Side-chain changes in a nanobody designed against a PIN domain-containing protein

The site on this PIN domain-containing protein from Streptomycetaceae posed a mixed chemical problem. It combined helices bearing both nonpolar and polar side chains with glycine-containing loops, so a binder had to bury hydrocarbon surface while satisfying nearby hydrogen-bonding groups. All structures and outcomes described here were computational predictions, untested by experiment.

Target sequence: MKVVVYDTGMLMALVSQDRRAHTLHKGFVAAGGHQPIVPGPALSQAWRTSPKTAYAWKRLLADVVVYPGARTRVITDQVPRCLSCAGGMTIESWKTIGDMIGTAALPPKKRPDPVDVLAVFVAAAHGGGSVLTSDADDIEAYAATLSGVDVAAVRI

Starting nanobody sequence: QVQLVESGGGLVQPGGSLRLSCVDSRSLDGTLRMNWYRQAPGKERELVAALLYNGNTEYADSVKGRFTISRDNAKNTVYLQMRDLKPEDTAVYYCNLARAIGAGLGPWGQGTQVTVSS

Predicted complex (target, then binder):
Amino acid sequence: MKVVVYDTGMLMALVSQDRRAHTLHKGFVAAGGHQPIVPGPALSQAWRTSPKTAYAWKRLLADVVVYPGARTRVITDQVPRCLSCAGGMTIESWKTIGDMIGTAALPPKKRPDPVDVLAVFVAAAHGGGSVLTSDADDIEAYAATLSGVDVAAVRI
Amino acid sequence: QVQLVESGGGLVQPGGSLRLSCVDSRSLDGTLRMNWYRQAPGKERELVAALLYNGNTEYADSVKGRFTISRDNAKNTVYLQMRDLKPEDTAVYYCNLARAIGAGLGPWGQGTQVTVSS
């Protein structure tokens, strides 16, 4: 099944109460497929301890799976465990991300963001899907380094 | 142009076994996900089995316990071992590799026909 993966920009939009980001998030959660996936490093880039965002983070993290890892809170018959998320990264998968970085067609002086590349990798490893991102052109460039799987950018 | 080559199909009686092979000229290193799909006449192509980069597998409910996906890196080959075959397994089977590096063509190959009939 197609999955949705959130990059750092999507996380920032959600905790800042962006209306479009919240509408998309609620739709993905309500659809009942795979929970939205958050790459661990994207969480690290976005997370800051703050009373101002604590509730928004608590709600968001209850709805998503942080990759790698099992579901964050509750596993039920209606929300099955994803073995792909639980398996994690290997030396070979990190090398694959390096190769995606090395072949991505970015503007000449723009440096790749390995966290966004990981988001594309995670979507591809689940059989394809969408990355919700503020950097859609970059995500599309990373996705173009892959064959045999479709990963699309959804701009937020 | 790089193509995936499926083989190992054929005519088999119900309850029989077949092993499908998918050969790529390139190393399987760097493959994120290896898939077997099938398409019966008049039906949509469906995922049958997947082997992920981390060794995890996924199977369609209709084939769990009967089919096994595996790989042989030395031969650049992905396998689908099919046991206890049923008439409803009759289809053209296709393999598909999700890969990085060289963004080569990822079109479907010709597939291999599996026919389960008395």
């Amino acid at each position: 099944m197609k999955v949705v993966v959130y990059d750092t920009g999507m996380l920032m939009a959600l905790v800042s109460q962006d209306r479009r980001a919240h509408t998309l998030h609620k739709g993905f959660v309500a659809a009942g497929g795979h929970q939205p996936i958050v790459p661990g490093p994207a969480l690290s880039q976005a997370w800051r301890t703050s009373p101002k965002t604590a509730y928004a983070w608590k709600r968001l993290l209850a709805d998503v799976v942080v990759y790698p890892g099992a579901r964050t809170r509750v596993i039920t018959d209606q929300v099955p465990r994803c073995l792909s998320c639980a398996g994690g990264m290997t030396i070979e998968s990190w090398k694959t991300i390096g190769d995606m970085i090395g072949t991505a067609a970015l503007p000449p002086k723009k440096r790749p963001d390995p966290v966004d590349v990981l988001a594309v990798f995670v979507a591809a490893a689940h059989g394809g899907g969408s990355v919700l991102t503020s950097d859609a052109d970059d995500i599309e460039a990373y996705a173009a380094t892959l064959s045999g799987v479709d990963v699309a950018a959804v701009r937020i | 142009q790089v193509q995936l080559v499926e083989s190992g199909g054929g005519l088999v009686q119900p309850g029989g076994s077949l092993r499908l092979s998918c050969v790529d000229s390139r190393s399987l290193d760097g493959t994120l996900r290896m898939n077997w799909y099938r398409q019966a006449p008049g039906k949509e192509r469906e995922l049958v089995a997947a082997l992920l980069y981390n060794g995890n597998t996924e199977y369609a409910d209709s084939v769990k316990g009967r089919f096994t996906i595996s790989r042989d890196n030395a031969k650049n080959t992905v396998y689908l071992q099919m046991r206890d075959l049923k008439p409803e397994d009759t289809a053209v089977y296709y393999c598909n590799l999700a890969r990085a590096i060289g963004a080569g063509l990822g079109p479907w190959g010709q597939g291999t026909q599996v026919t389960v009939s008395s």

Residues were numbered sequentially along each chain, not by an antibody scheme. Each step mutated the parent sequence, meaning the best nanobody so far, and was compared with it.

The first step made R99→N in the binder's CDR3 loop, where the arginine backbone had hydrogen-bonded to that of target S147. In this variant, predicted recognition of the target was poorer than in the parent sequence, which was retained. No reliable binding pose emerged. Asparagine could in principle have made the same backbone bond, so the contacts did not explain the loss.

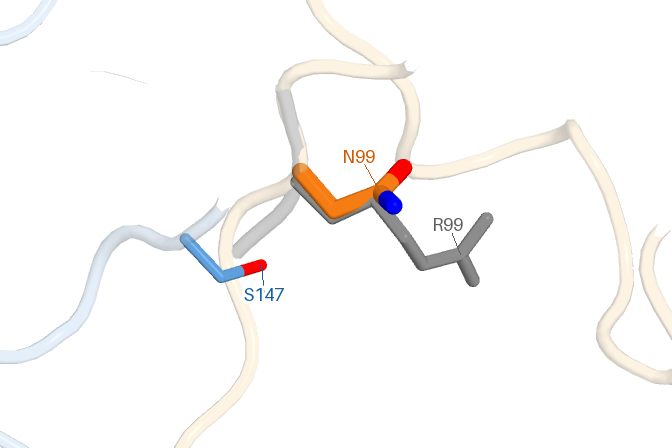
Binder R99→N beside target S147, with the old side chain in gray, the new one in orange and the target in blue. Throughout, dashed lines are the polar contacts of just the one model drawn; the discussion ignores those that don't recur across predictions.

The next step made L32→I in CDR1, where leucine had rested against target T96 and F121. The mutation was a large upgrade to predicted binding and entered the parent sequence. Isoleucine kept those contacts and added target A124 and A125, while binder I101 gained contact with target T103. Branching closer to the backbone probably fitted this largely nonpolar helical surface better.

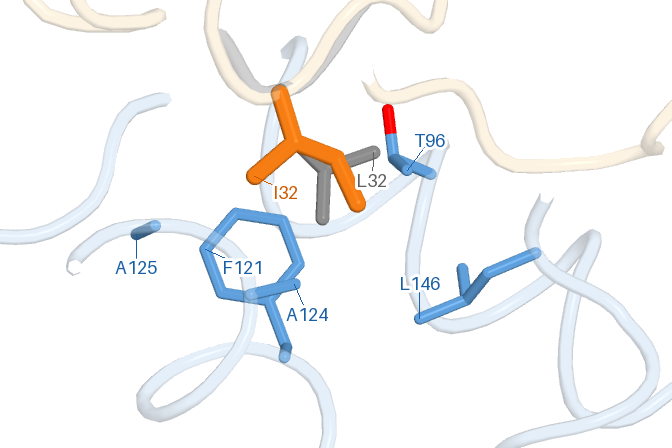
Binder L32→I with target T96, F121, A124, A125 and L146.

Step 3 combined R33→Y/A98→N/R99→Y/I101→Y. Binder R33 had bonded to the backbone of target A125 and lain against H126 and G127. Binder A98 had touched target V149, binder R99 had paired with target S147, and binder I101 had met target D99, T103 and T145. With these mutations, binding was predicted to be far poorer, and they were discarded. The variant could not be placed with confidence, and no single mutation could be blamed.

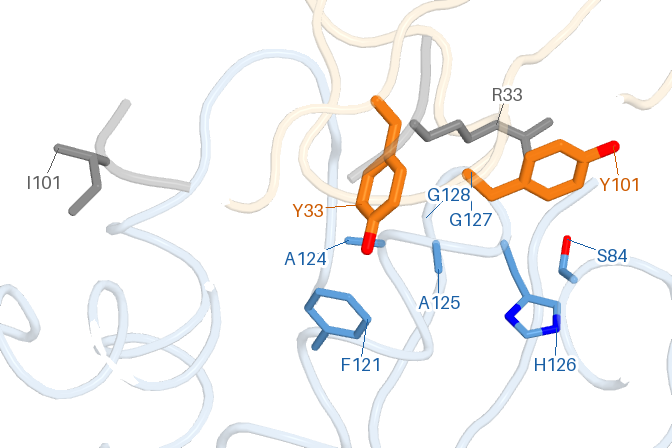
Binder R33→Y and I101→Y laid onto the parent's pose, with target S84, F121 and A124 to G128.

Step 4 made L52→Y in CDR2, where leucine had contacted target S84. Modelled recognition was poorer than in the parent sequence, which stayed unchanged. Tyrosine reached target L83 as well as S84, but binder R33 lost contact with target H126, and binder E58 lost its hydrogen bond to target S84. The larger ring may have gained its contact by displacing neighbouring interactions.

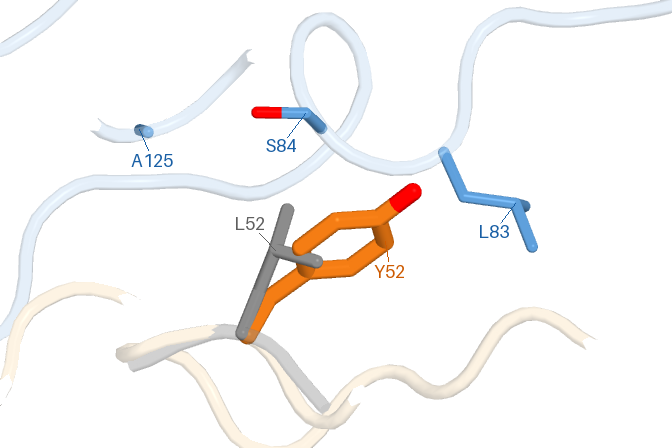
Binder L52→Y with target L83, S84 and A125.

Step 5 made Y53→A. The tyrosine had packed against target G88, M89, S93, F121 and A125, and hydrogen-bonded to target Y67 and the G88 backbone. This was a large downgrade to predicted binding and was not kept. No dependable pose was found, probably because a methyl group could not fill the space the ring had occupied between the target's loop and helices.

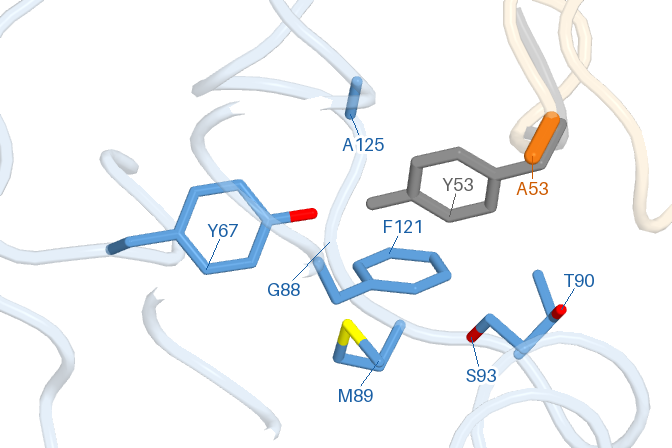
Binder Y53→A laid onto the parent's pose, with target Y67, G88, M89, S93, F121 and A125.

Step 6 made N54→L, replacing an asparagine that lay against target G87. With leucine there, binding was expected to be far poorer, and the parent sequence stood. Leucine touched target G87, G88 and T90, but binder R33 lost target H126 and binder I101 lost target T103. A nonpolar side chain may have suited the loop's polar backbone badly, despite its wider contact.

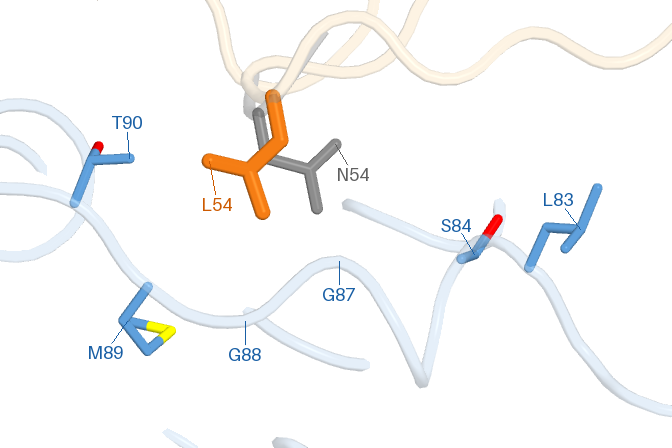
Binder N54→L with target L83, S84 and G87 to T90.

Step 7 combined R33→L/L52→P/N54→A/G102→S. On the target, the arginine had engaged A125 to G127, the leucine S84 and the asparagine G87, while the glycine had grazed T145 and S147. Predicted recognition was poorer than in the parent sequence, and the variant was set aside. Each new residue made only glancing contact. Binder Y53 gained target E92 but lost its hydrogen bonds and its contact with target S93, and binder I101 gained packing against target T145 and L146. The interface seemed to have shifted, though the cause was not isolated.

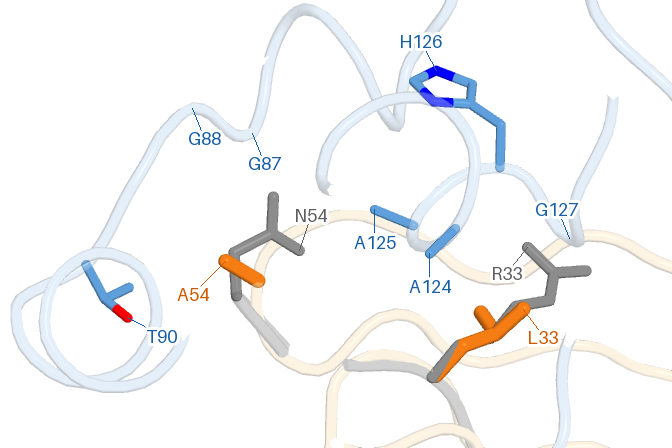
Binder R33→L and N54→A with target G87, G88, T90 and A124 to G127.

Step 8 paired Y53→F/L105→S. The tyrosine had supplied ring packing and hydrogen bonds to target Y67 and G88, whereas the leucine had no persistent contact. The pair was an upgrade to computed binding and was carried forward. Phenylalanine still packed against target M89, S93, F121 and A125, and the serine found no steady partner. Binder N54 and N56 gained bonds to the backbone of target A86, although binder N54 lost target G87 and binder I101 lost target D99 and T103. Alongside the alanine result, this suggested that the ring mattered more than its hydroxyl, but neither mutation could be credited alone.

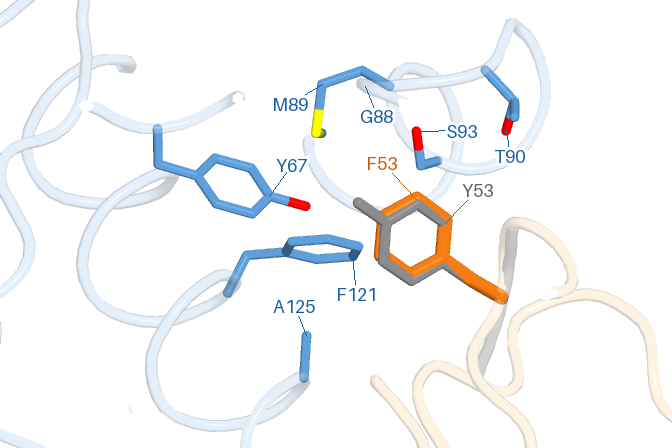
Binder Y53→F with target Y67, G88, M89, S93, F121 and A125.

Step 9 combined L52→V/R99→Y/A100→G/G106→N. The leucine had touched target S84, the arginine had paired with target S147, the alanine had brushed target T96, M100, T145 and L146, and the glycine had no lasting contact. With these mutations, binding was predicted to be better, and the variant became the parent sequence. Valine only grazed target A125, and tyrosine kept the backbone pairing. Binder G100 bonded through its backbone to target T145, and binder N106 met target G148. Binder R26 also gained a bond to target S147, and binder I101 packed against target D99 and M100. Glycine's flexibility may have helped CDR3 settle, although its effect was not separated from the others.

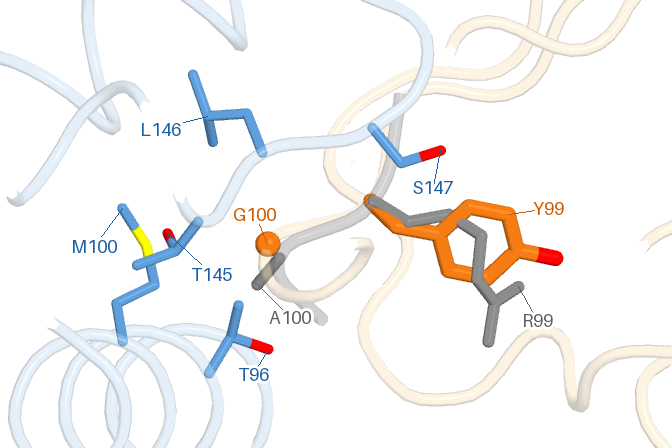
Binder A100→G and R99→Y with target T96, M100 and T145 to S147.

Step 10 combined I32→H/Y99→A/G100→N/G104→T. The isoleucine had packed against target F121, A124 and A125. The other residues had bonded through their backbones, binder Y99 to target S147, binder G100 to target T145, and binder G104 to target A144 and L146. Predicted recognition was far poorer than in the parent sequence, which was retained. No trustworthy pose remained. A polar ring on the nonpolar patch, or side chains in place of the glycines, could have been responsible.

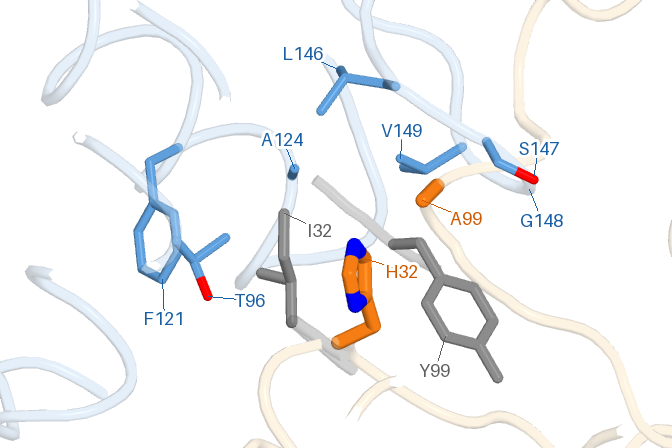
Binder I32→H and Y99→A laid onto the parent's pose, with target T96, F121, A124 and L146 to V149.

Step 11 made L97→Q, at a residue that had only skimmed target S147 and G148. The mutation was roughly neutral for predicted binding and was not adopted. Glutamine made similarly faint contact, though binder N96 lost its bond to the backbone of target G148. The side chain at binder position 97 probably contributed little directly to the interface.

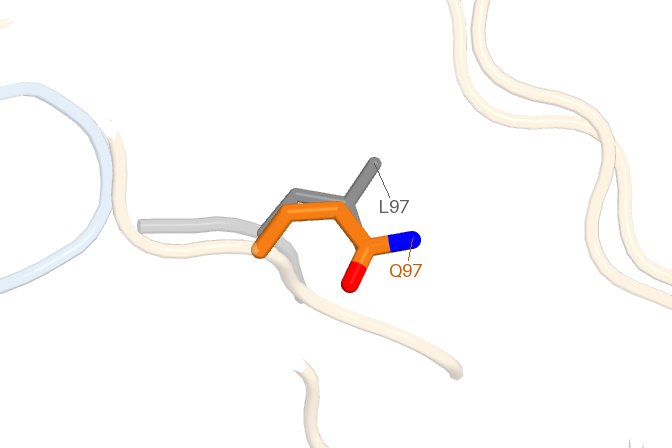
Binder L97→Q, with no target residue close enough to be drawn.

Step 12 combined R33→S/N56→I/Y99→N/S105→N. On the target, the arginine had engaged A125 to G127, the asparagine had touched L83, the tyrosine had paired with S147, and the serine had by now bonded to S147 and G148. With these mutations, binding was expected to be far poorer, and none was kept. Binder I56 spread across target L83, S84 and G87, and binder N99 kept the backbone pairing, but binder S33 and N105 had no stable contacts. Binder R26, I101 and G104 also lost their links to target S147, T103 and A144, respectively. These losses plausibly outweighed the added packing.

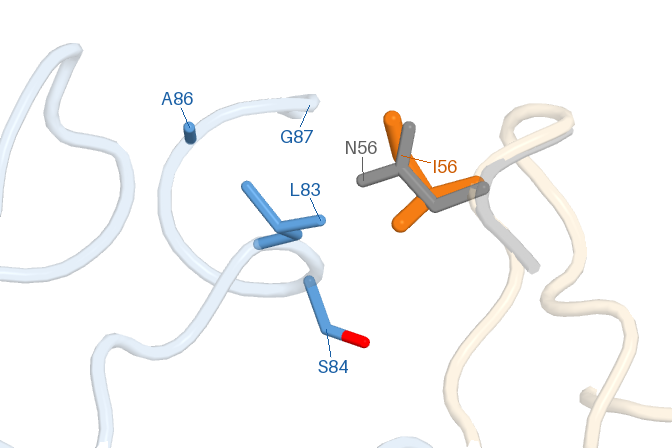
Binder N56→I with target L83, S84, A86 and G87.

Step 13 combined G30→L/N54→H/Y99→M/G104→K. Binder G30 had lightly touched target T96, and the others had bonded to the target backbone: the asparagine at G88, the tyrosine at S147, and binder G104 at A144 and L146. Modelled recognition was poorer than in the parent sequence, which remained in place. Leucine reached target E92 and T96, histidine engaged target S84 and G87, and methionine kept the backbone pairing, but lysine merely grazed target L146. Binder A103 traded its bond to target T145 for one to S147, and binder S105 lost its bond to target G148. Disturbed CDR3 backbone pairing may have cost more than the new contacts returned.

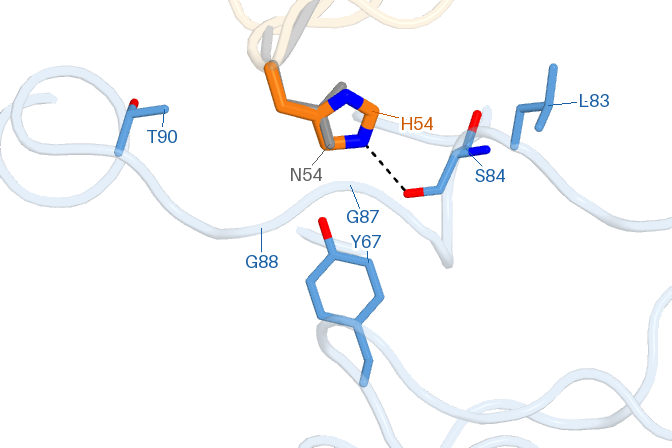
Binder N54→H with target Y67, L83, S84, G87, G88 and T90.

Step 14 paired N54→Y/L97→W. The asparagine had bonded to the backbone of target G88, and the leucine had skimmed target S147 and G148. The pair was a large downgrade to predicted binding and was dropped. Tyrosine made no sustained contact and tryptophan remained peripheral, while binder R26, N96 and G104 lost bonds to target S147, G148 and A144, respectively. Either bulky ring might have unsettled the surrounding loops.

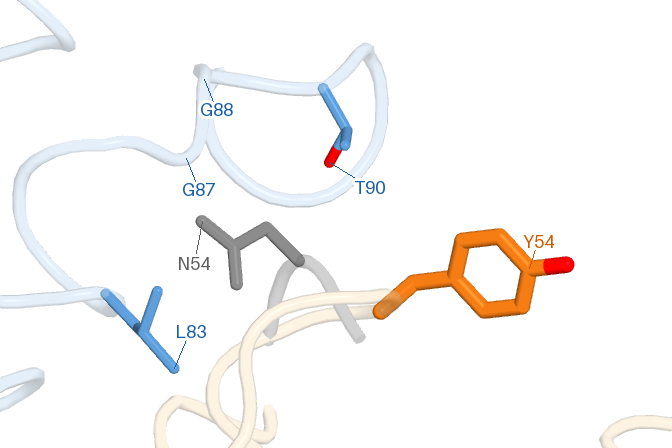
Binder N54→Y with target L83, G87, G88 and T90.

Step 15 paired R33→Y/S105→Y. The arginine had bonded to the backbone of target A125 and lain against H126 and G127, and the serine had bonded to target S147 and G148. With both tyrosines, binding was predicted to be far poorer, and the parent sequence was kept. Binder Y33 instead met target G127, G148 and V149, while binder Y105 retained only a backbone bond to target S147. Binder N54 lost its bond to target G88, and binder G104 lost those to target A144 and L146. The rings may have prevented the close approach that backbone pairing required.

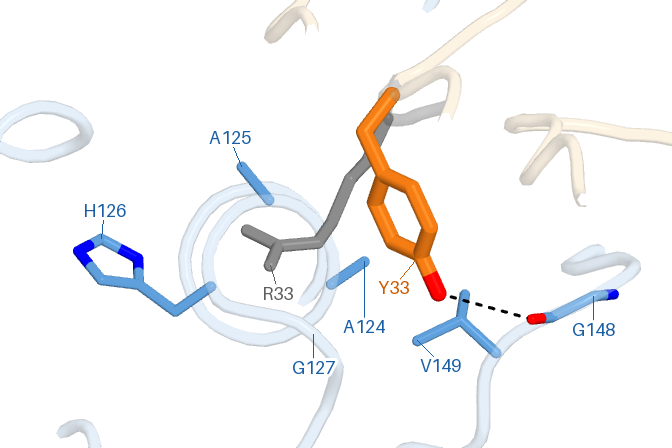
Binder R33→Y with target A124 to G127, G148 and V149.

The best design was the one from step 9, carrying L32→I/L52→V/Y53→F/R99→Y/A100→G/L105→S/G106→N. It was predicted to bind far better than the starting nanobody, and its interface was modelled with confidence.

Final sequence: QVQLVESGGGLVQPGGSLRLSCVDSRSLDGTIRMNWYRQAPGKERELVAALVFNGNTEYADSVKGRFTISRDNAKNTVYLQMRDLKPEDTAVYYCNLAYGIGAGSNPWGQGTQVTVSS

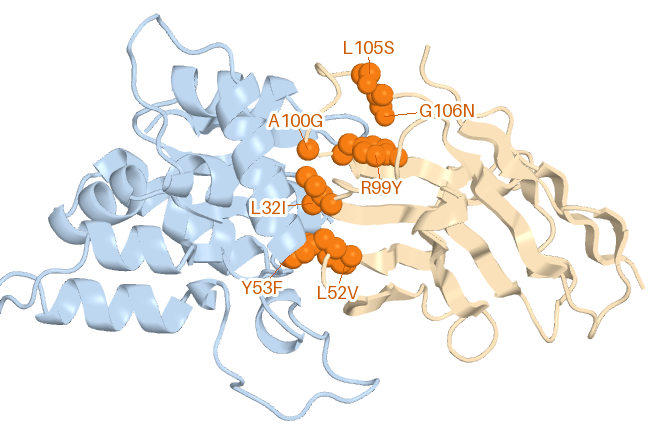
The final complex, with the target in pale blue, the binder in pale orange and the side chains that differ from the start as orange spheres.

Overall, the predictions favored nonpolar packing around target F121 and A125, supplied by isoleucine at binder position 32 and an aromatic ring at 53. Beside these, they favored binder R33 and N54, polar residues that bonded to the target backbone at A125 and G88. In CDR3 they favored binder I101 against the target helix bearing D99, M100 and T103, and small residues at binder positions 100 and 102 to 105, whose backbones bonded along target A144 to G148. Support for R33 and these CDR3 preferences came only from contacts and combined mutations. The predictions disfavored removing the ring at binder position 53 and placing tyrosine at 52, leucine at 54 or asparagine at 99. They also disfavored combinations that replaced binder R33 or N54, or enlarged binder G104 or S105, even when the new side chains reached more of the target.